The target is a carbohydrate-binding domain-containing protein from Eubacteriales.

Target sequence (possibly a single domain): MKVGRIYKIDDFPWGRPDGSPESHAEIEFLEEGIFTILRSNEGNPRCTVTMTNGPVYQDSCMEFFFCPCPEQSIAYYNFELNALGTLYVGFSPDGTRKMSSAVDPAELIGKISVHSHIDRENCFWNVSFLIPYDFIRRRMPDFKGKKQKYITGNFYKCGDYTENPHYAVWNHIDSNIITKPDFHVAKYFGKIEL

Starting nanobody, numbered sequentially along the chain: QVQLVESGGGLVQAGGSLRLSCAASGITVSSFAMAWYRQDPGKQRALVARIYVSGWIYYDDSVKGRFTISRDNAKNTVHLQMNSLKPEDTAVYYCNALSLETARYYWGQGTQVTVSS

Backbone model:
Amino acid sequence: MKVGRIYKIDDFPWGRPDGSPESHAEIEFLEEGIFTILRSNEGNPRCTVTMTNGPVYQDSCMEFFFCPCPEQSIAYYNFELNALGTLYVGFSPDGTRKMSSAVDPAELIGKISVHSHIDRENCFWNVSFLIPYDFIRRRMPDFKGKKQKYITGNFYKCGDYTENPHYAVWNHIDSNIITKPDFHVAKYFGKIEL
Amino acid sequence: QVQLVESGGGLVQAGGSLRLSCAASGITVSSFAMAWYRQDPGKQRALVARIYVSGWIYYDDSVKGRFTISRDNAKNTVHLQMNSLKPEDTAVYYCNALSLETARYYWGQGTQVTVSS
């Protein structure tokens, strides 16, 4: 029995290079946290970053940005993972890239459960991770957990140093306004209902 | 085909202990998020505990400090050690597996735990 909702990461606001992979996200709100699966048919992912909060965007990378309390605040978290499951987590208290900074690794290591799988024979990789509601509440105490009506967010696929650099999004970003690739654009987050 | 078979339930007096076991086939317990749920008559199944591949564990507040979830990768089993049992712990307990790759749930048939006062 399948649970959760599927979000296709299939919009390329800044153009789609030939050979760009197809990717999607699945989300389930569990009793203990937000469970996210990110999957791409990128058969030969670039996998070089191994340090928590390292520059995973340089590798084959998928990302979940979300605003937990959109009726109260534009603050957001960003979770970014390469195909090894190396995790970067940032937080922007005011919804801007300028104020975004990495969360202390001590809050992540042993606290954020991550799973990764690369299947070279079937030409895909995926990562999944659980974001505990208590983790979210450390910076956003108004977050209601499983009782939250909705959050806003977006899902991304990138790979700045891959052989075929690409930038895909779930919820459209107007490239006439955001003229170069930029995922830190909370204005363009889509609604994710529980 | 995935099969989860629970055992270890039964009747126990308040303050006692039980150890539930879940034997898995068709999956490897070390590759799934494994859980125990409970179901009271006329109610939905409620999560009791879940253990993730990383070793991170969730417990419902009502069982923290009394119950321990664990897995034995060599025997492909998951356990729930239930200590200091109370009459309100009486329920059918189900083993559950969550695929971290597909988000699918797999369920066992359940085992009855009855705690008498």

All structures and binding effects described here were predicted by computation, and none was measured.

## Variant 1: E101I

Glu101, in the binder's CDR3 loop, lay against target His117. When it was replaced with isoleucine, predicted binding went up sharply, and the variant became the incumbent, the design on which further replacements were made.

Ile101 kept the His117 contact and added a backbone hydrogen bond to target Asn126. Binder Leu98 also reached target Phe35, and binder Ala103 formed a backbone hydrogen bond with target Val3. A nonpolar side chain probably suited this spot because it is easier to shield from water than a carboxylate.

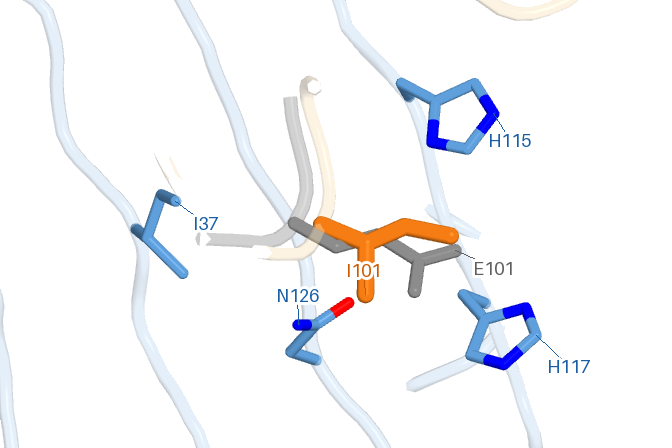
E101I, with the old side chain in gray, the new one in orange, and target Ile37, His115, His117 and Asn126 in blue. Each close-up shows one of several predicted models, with close polar atoms joined by dashes; the text goes by what most predictions agree on, which may be fewer bonds.

## Variant 2: A103E

Ala103 in CDR3 was hydrogen-bonded, backbone to backbone, with target Val3. Predicted binding after A103E was greatly reduced, and the incumbent stayed.

No reliable bound arrangement emerged, so there were no new contacts to read. A longer, charged side chain may have been hard to fit near the target's nonpolar Val3 and Phe35.

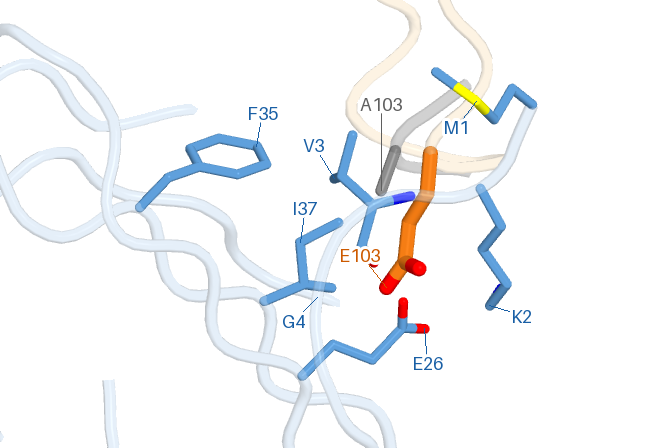
A103E laid onto the earlier design's pose, with target Met1, Lys2, Val3, Gly4, Glu26, Phe35 and Ile37.

## Variant 3: L100W

Leu100 in CDR3 touched target Phe35 and His115, and its backbone hydrogen-bonded to target Ser128. Tryptophan here pushed predicted binding far downward and was not kept.

The binder could no longer be placed on the target with confidence. The likeliest reading is that the indole ring needed more room than the site offered.

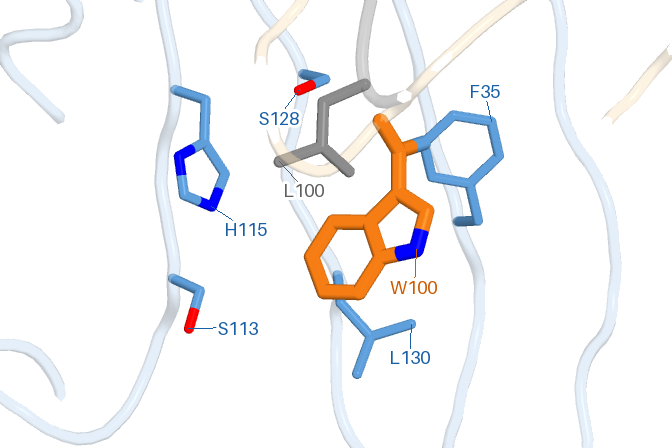
L100W beside target Phe35, Ser113, His115, Ser128 and Leu130.

## Variant 4: Y105H

Tyr105 in CDR3 rested on target Val3 and shared a backbone hydrogen bond with target Met1. With histidine in its place, modelled binding went up, and this became the incumbent.

His105 lay against target Glu28 and hydrogen-bonded to it. Binder Ala103 lost its bond to Val3, and binder Arg104 lost contact with Met1. Pairing an imidazole donor with a carboxylate was apparently worth more than those contacts at the target's N-terminus.

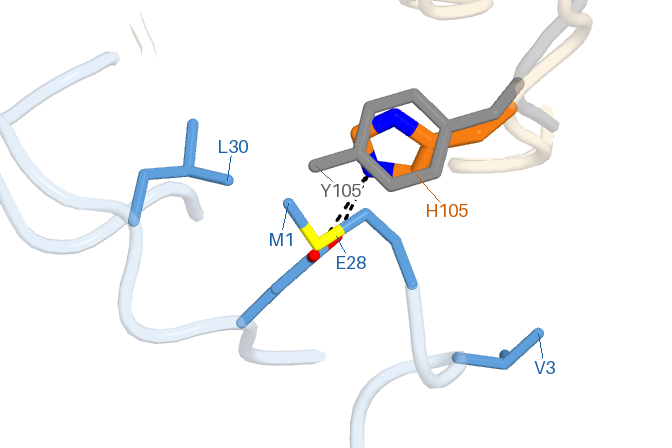
Y105H with target Met1, Val3, Glu28 and Leu30.

## Variant 5: L100T

Binder Leu100, still against target Phe35 and His115 and bonded to Ser128, was replaced with threonine. Predicted binding afterward was essentially unchanged, and the incumbent kept leucine.

Thr100 touched all three residues and hydrogen-bonded to His115. Its backbone bonded to target Asn126, while binder Ile101 lost its own bond there. The new polar contact may have offset the smaller nonpolar surface.

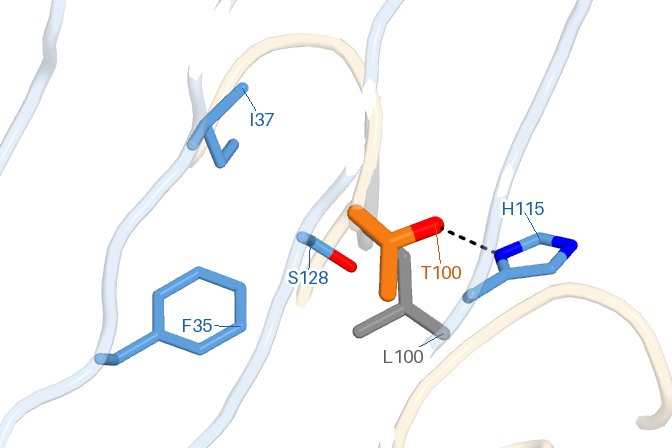
L100T among target Phe35, Ile37, His115 and Ser128.

## Variant 6: A33I, W56I and L100T

Ala33 in CDR1 had no consistent contact. Trp56 in CDR2 covered target Glu32, Lys111, Leu130 and Pro132, and binder Leu100 touched target Phe35 and His115. Together, the three replacements pushed predicted binding upward, and all entered the incumbent.

Ile33 reached Phe35, and Ile56 settled on target Gly110, Lys111 and Ser113. Thr100 hydrogen-bonded to His115 and again took over the backbone bond to target Asn126. Binder Arg50 also gained contact with target Leu30. L100T alone had been neutral, which suggests a role for one or both isoleucines, but no single replacement can be credited.

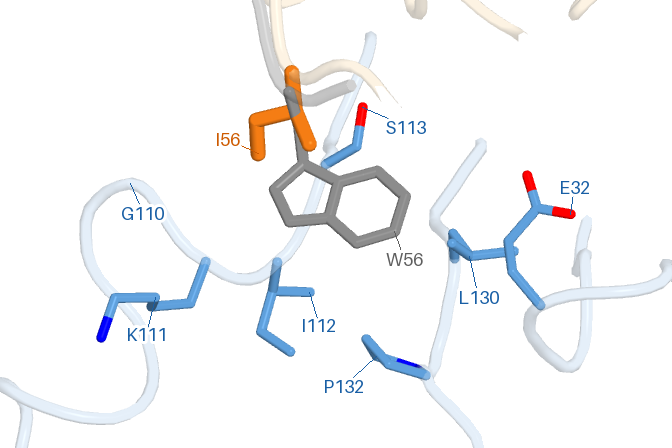
W56I with target Glu32, Gly110, Lys111, Ile112, Ser113, Leu130 and Pro132.

## Variant 7: I33T

The binder's new Ile33 leaned on the ring of target Phe35. When it became threonine, computed binding went down steeply, so isoleucine stayed.

Thr33 made no lasting contact. Both residues branch at the beta carbon, but threonine is shorter and carries a hydroxyl. In this design, nonpolar reach toward Phe35 appeared to matter.

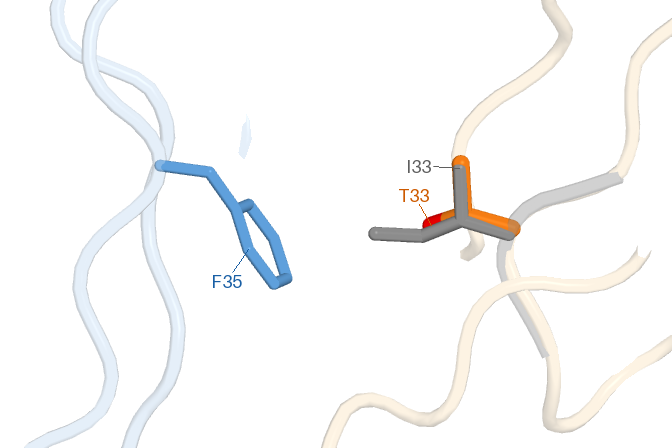
I33T next to target Phe35.

## Variant 8: Y58F

Tyr58 in CDR2 lay against target Glu32. Binding after the change to phenylalanine was predicted to be about the same, and tyrosine was retained.

Phe58 made the same contact, which suggests that the ring did the work and the hydroxyl added little.

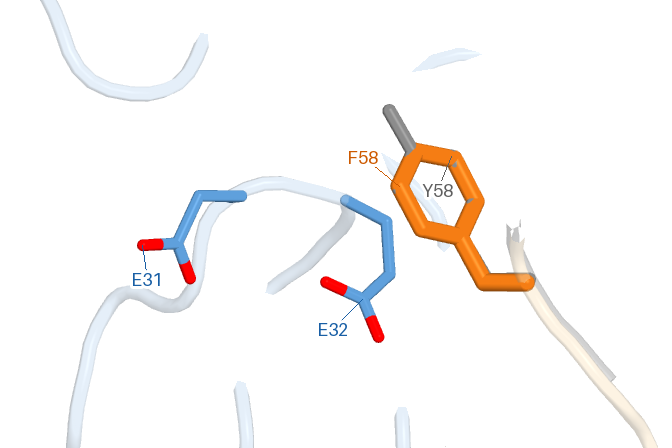
Y58F beside target Glu31 and Glu32.

## Variant 9: S54G

Ser54 in CDR2 touched target Ser113 and hydrogen-bonded to it. Glycine basically left predicted binding where it was, and the incumbent stood.

Gly54 had no stable contact, and binder Ile56 lost touch with target Gly110. The serine's hydrogen bond may have been worth little, as is common when water can satisfy the same groups.

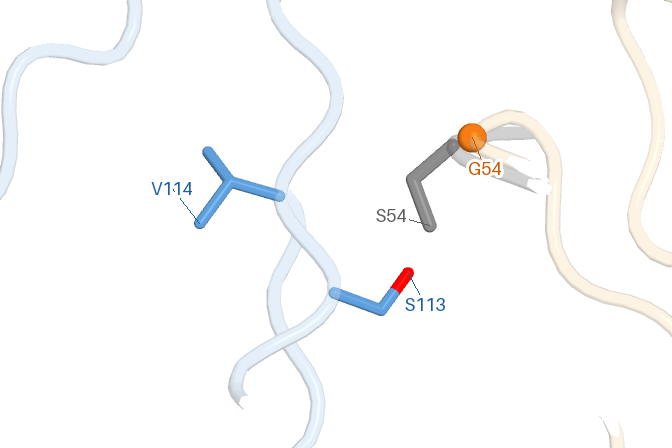
S54G near target Ser113 and Val114.

## Variant 10: T102M

Thr102 in CDR3 only grazed target Glu26 and Ile37. With methionine there, modelled binding stayed flat, and the replacement was not carried forward.

Met102 was just as marginal. Binder Leu98 gained contact with target Leu30, and the backbone of binder Ala103 bonded to Glu26. Meanwhile binder Thr100 lost contact with target Ser128, and binder Ile101 with target His117 and Phe124. These shifts may have cancelled out.

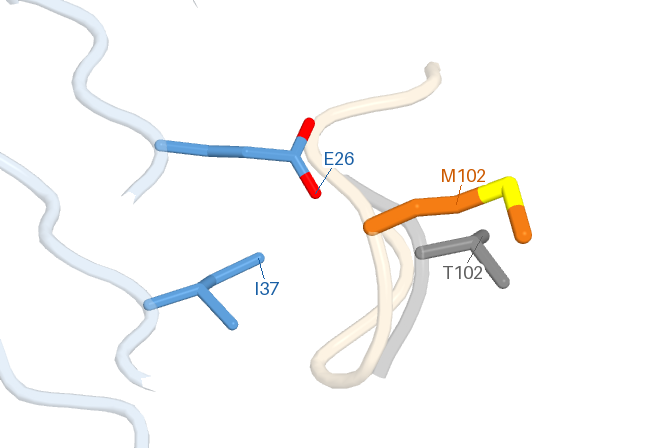
T102M with target Glu26 and Ile37.

## Variant 11: S31G, R50F and L98I

Ser31 in CDR1 brushed target His115. Arg50 in CDR2 touched target Leu30 and formed a salt bridge with target Glu32, while Leu98 in CDR3 rested on target Phe35. Predicted binding after the three replacements was much reduced, and none was kept.

The complex had no dependable structure. Loss of the salt bridge is a plausible cause, since phenylalanine cannot balance a negative charge, but this variant did not separate the three effects.

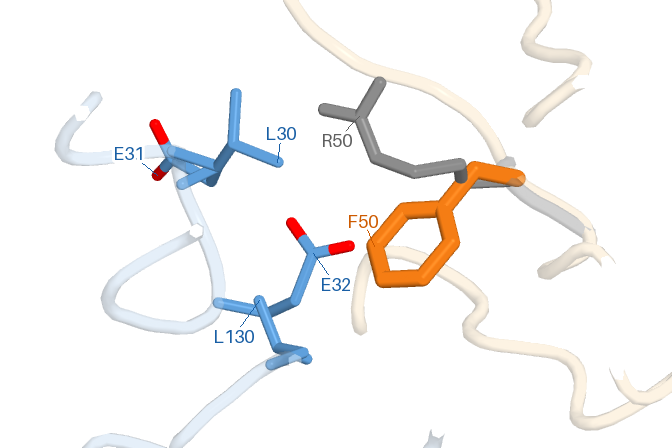
R50F laid onto the earlier design's pose, with target Leu30, Glu31, Glu32 and Leu130.

## Variant 12: Y58H

Binder Tyr58, against target Glu32, was next replaced with histidine. This moved predicted binding neither up nor down to any real extent, and tyrosine remained.

His58 preserved the contact. As with phenylalanine, a flat ring seemed sufficient, even a smaller and more polar one.

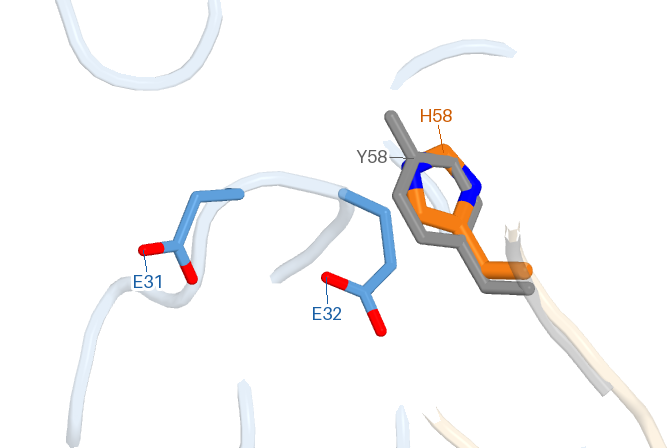
Y58H beside target Glu31 and Glu32.

## Variant 13: L98I

Binder Leu98 touched target Phe35. When L98I was applied alone, computed binding stayed level, and the incumbent was unchanged.

Ile98 contacted both Phe35 and target Leu30, and binder Tyr37 gained a hydrogen bond to target Glu31, though these additions brought no evident benefit. Either aliphatic isomer seemed to fit. The loss in variant 11 therefore probably came from R50F, S31G or the combination of replacements.

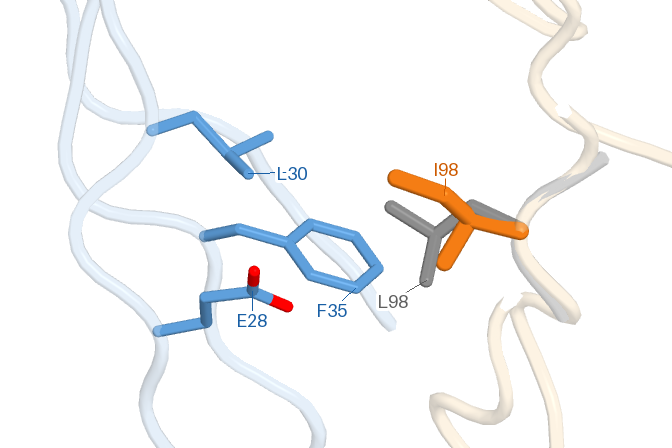
L98I with target Glu28, Leu30 and Phe35.

## Variant 14: I56E

Binder Ile56 sat on target Gly110, Lys111 and Ser113. Expected binding after the change to glutamate was sharply reduced, so isoleucine was retained.

Glu56 only skimmed Lys111 and Ser113, forming no salt bridge with the lysine. Binder Ser54 and Thr100 lost their packing against target Ser113 and Ser128, respectively, although binder Trp107 reached target Met1. Tryptophan and isoleucine had both packed here, so this patch probably favored nonpolar surface over a charge that prefers to stay in water.

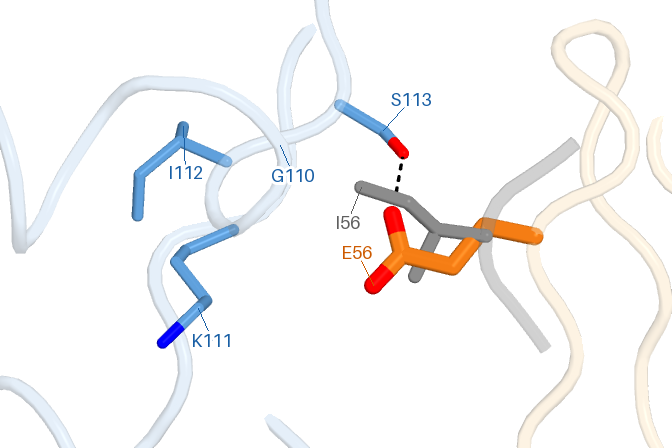
I56E beside target Gly110, Lys111, Ile112 and Ser113.

## Variant 15: R104M

Arg104 in CDR3 had no persistent target contact in the incumbent. Methionine made basically no difference to predicted binding and was not adopted.

Met104 lay on target Met1 and Lys2. Binder Thr102 and His105 gained backbone hydrogen bonds to Lys2 and Met1, respectively, and binder Ala103 touched Lys2. The added contacts do not explain the flat result, though a chain end may be too mobile to make a useful anchor.

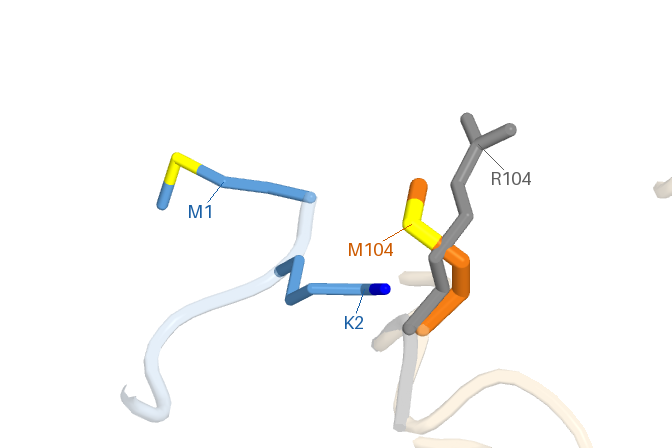
R104M with target Met1 and Lys2.

## Variant 16: T102I

Binder Thr102, at the fringe of target Glu26 and Ile37, was replaced with isoleucine. With this change, modelled binding held steady, and threonine stayed.

Ile102 hardly engaged either residue. As with methionine, binder Leu98 reached target Leu30 and binder Ala103 bonded to Glu26, while binder Thr100 lost contact with target Ser128. Position 102 seemed too peripheral for extra nonpolar bulk to help.

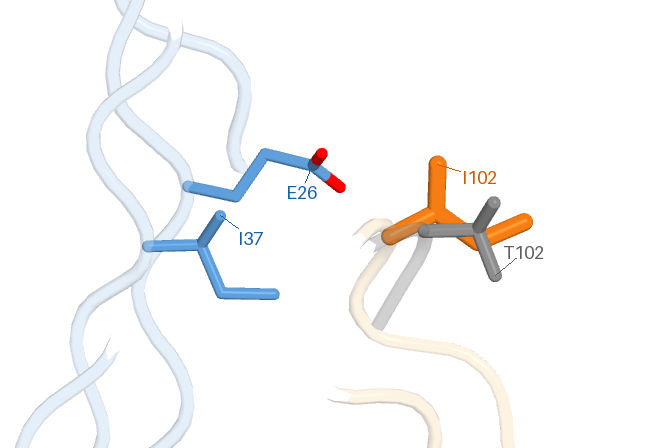
T102I near target Glu26 and Ile37.

## Variant 17: Y58P

Binder Tyr58, whose partner was target Glu32, was exchanged for proline. Predicted binding afterward was far weaker, and the incumbent stood.

The binder adopted a different pose, with Pro58 against target Gln72 and Asp142. Proline lacks the aromatic ring shared by the three tolerated residues. It also restricts the backbone and removes an amide hydrogen, so it may have distorted this end of CDR2.

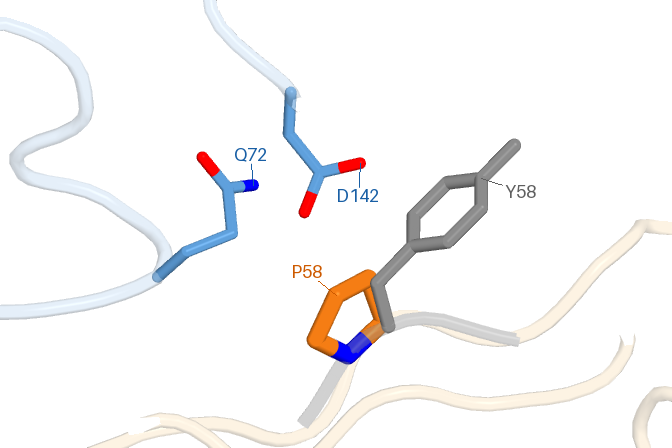
Y58P with the old binder laid onto the new pose, showing target Gln72 and Asp142.

## Variant 18: Y52Q

Tyr52 in CDR2 hydrogen-bonded to target Glu32 and touched target Ser113 and Leu130. Glutamine left computed binding about where it had been and was not kept.

Gln52 hydrogen-bonded to Ser113 instead. Binder Ser54 and Ile56 lost packing against that serine, as did binder Thr100 against target Ser128. The new bond may have compensated in part, but the contacts do not fully explain the tolerance.

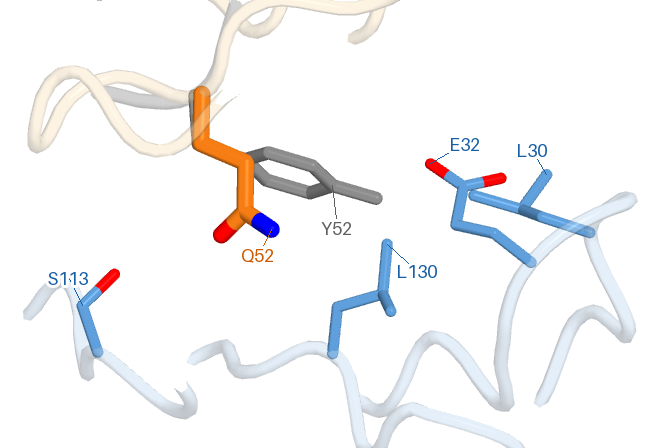
Y52Q with target Leu30, Glu32, Ser113 and Leu130.

## The final design

The best design was variant 6, which carried A33I, W56I, L100T, E101I and Y105H. It was predicted to bind far better than the starting nanobody, and its interface was modelled with confidence.

Final sequence: QVQLVESGGGLVQAGGSLRLSCAASGITVSSFIMAWYRQDPGKQRALVARIYVSGIIYYDDSVKGRFTISRDNAKNTVHLQMNSLKPEDTAVYYCNALSTITARHYWGQGTQVTVSS

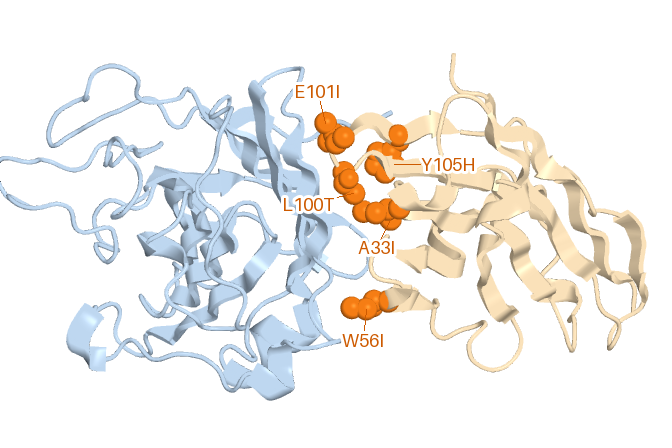
The whole final complex, with the target in pale blue, the binder in pale orange, and side chains that differ from the start as orange spheres.

## What the target wants

The predictions favored nonpolar side chains at several binder positions: isoleucine at 101 against target His117 and Phe124, isoleucine at 33 and leucine or isoleucine at 98 against target Phe35, and isoleucine at 56 on the target loop from Gly110 to Ser113.

Polar pairs accompanied this packing. Histidine was preferred to tyrosine at binder position 105, where it bonded to target Glu28. Binder Arg50 formed a salt bridge with target Glu32 and appears worth keeping, although it was never replaced alone. Binder position 58 accepted any of three aromatic rings against Glu32, and position 100 accepted leucine or threonine beside target His115. The replacements tried at binder positions 52, 54, 102 and 104 made little difference.

The predictions disfavored glutamate at binder positions 56, 101 and 103, threonine at 33, tryptophan at 100, proline at 58, and the combination of S31G, R50F and L98I.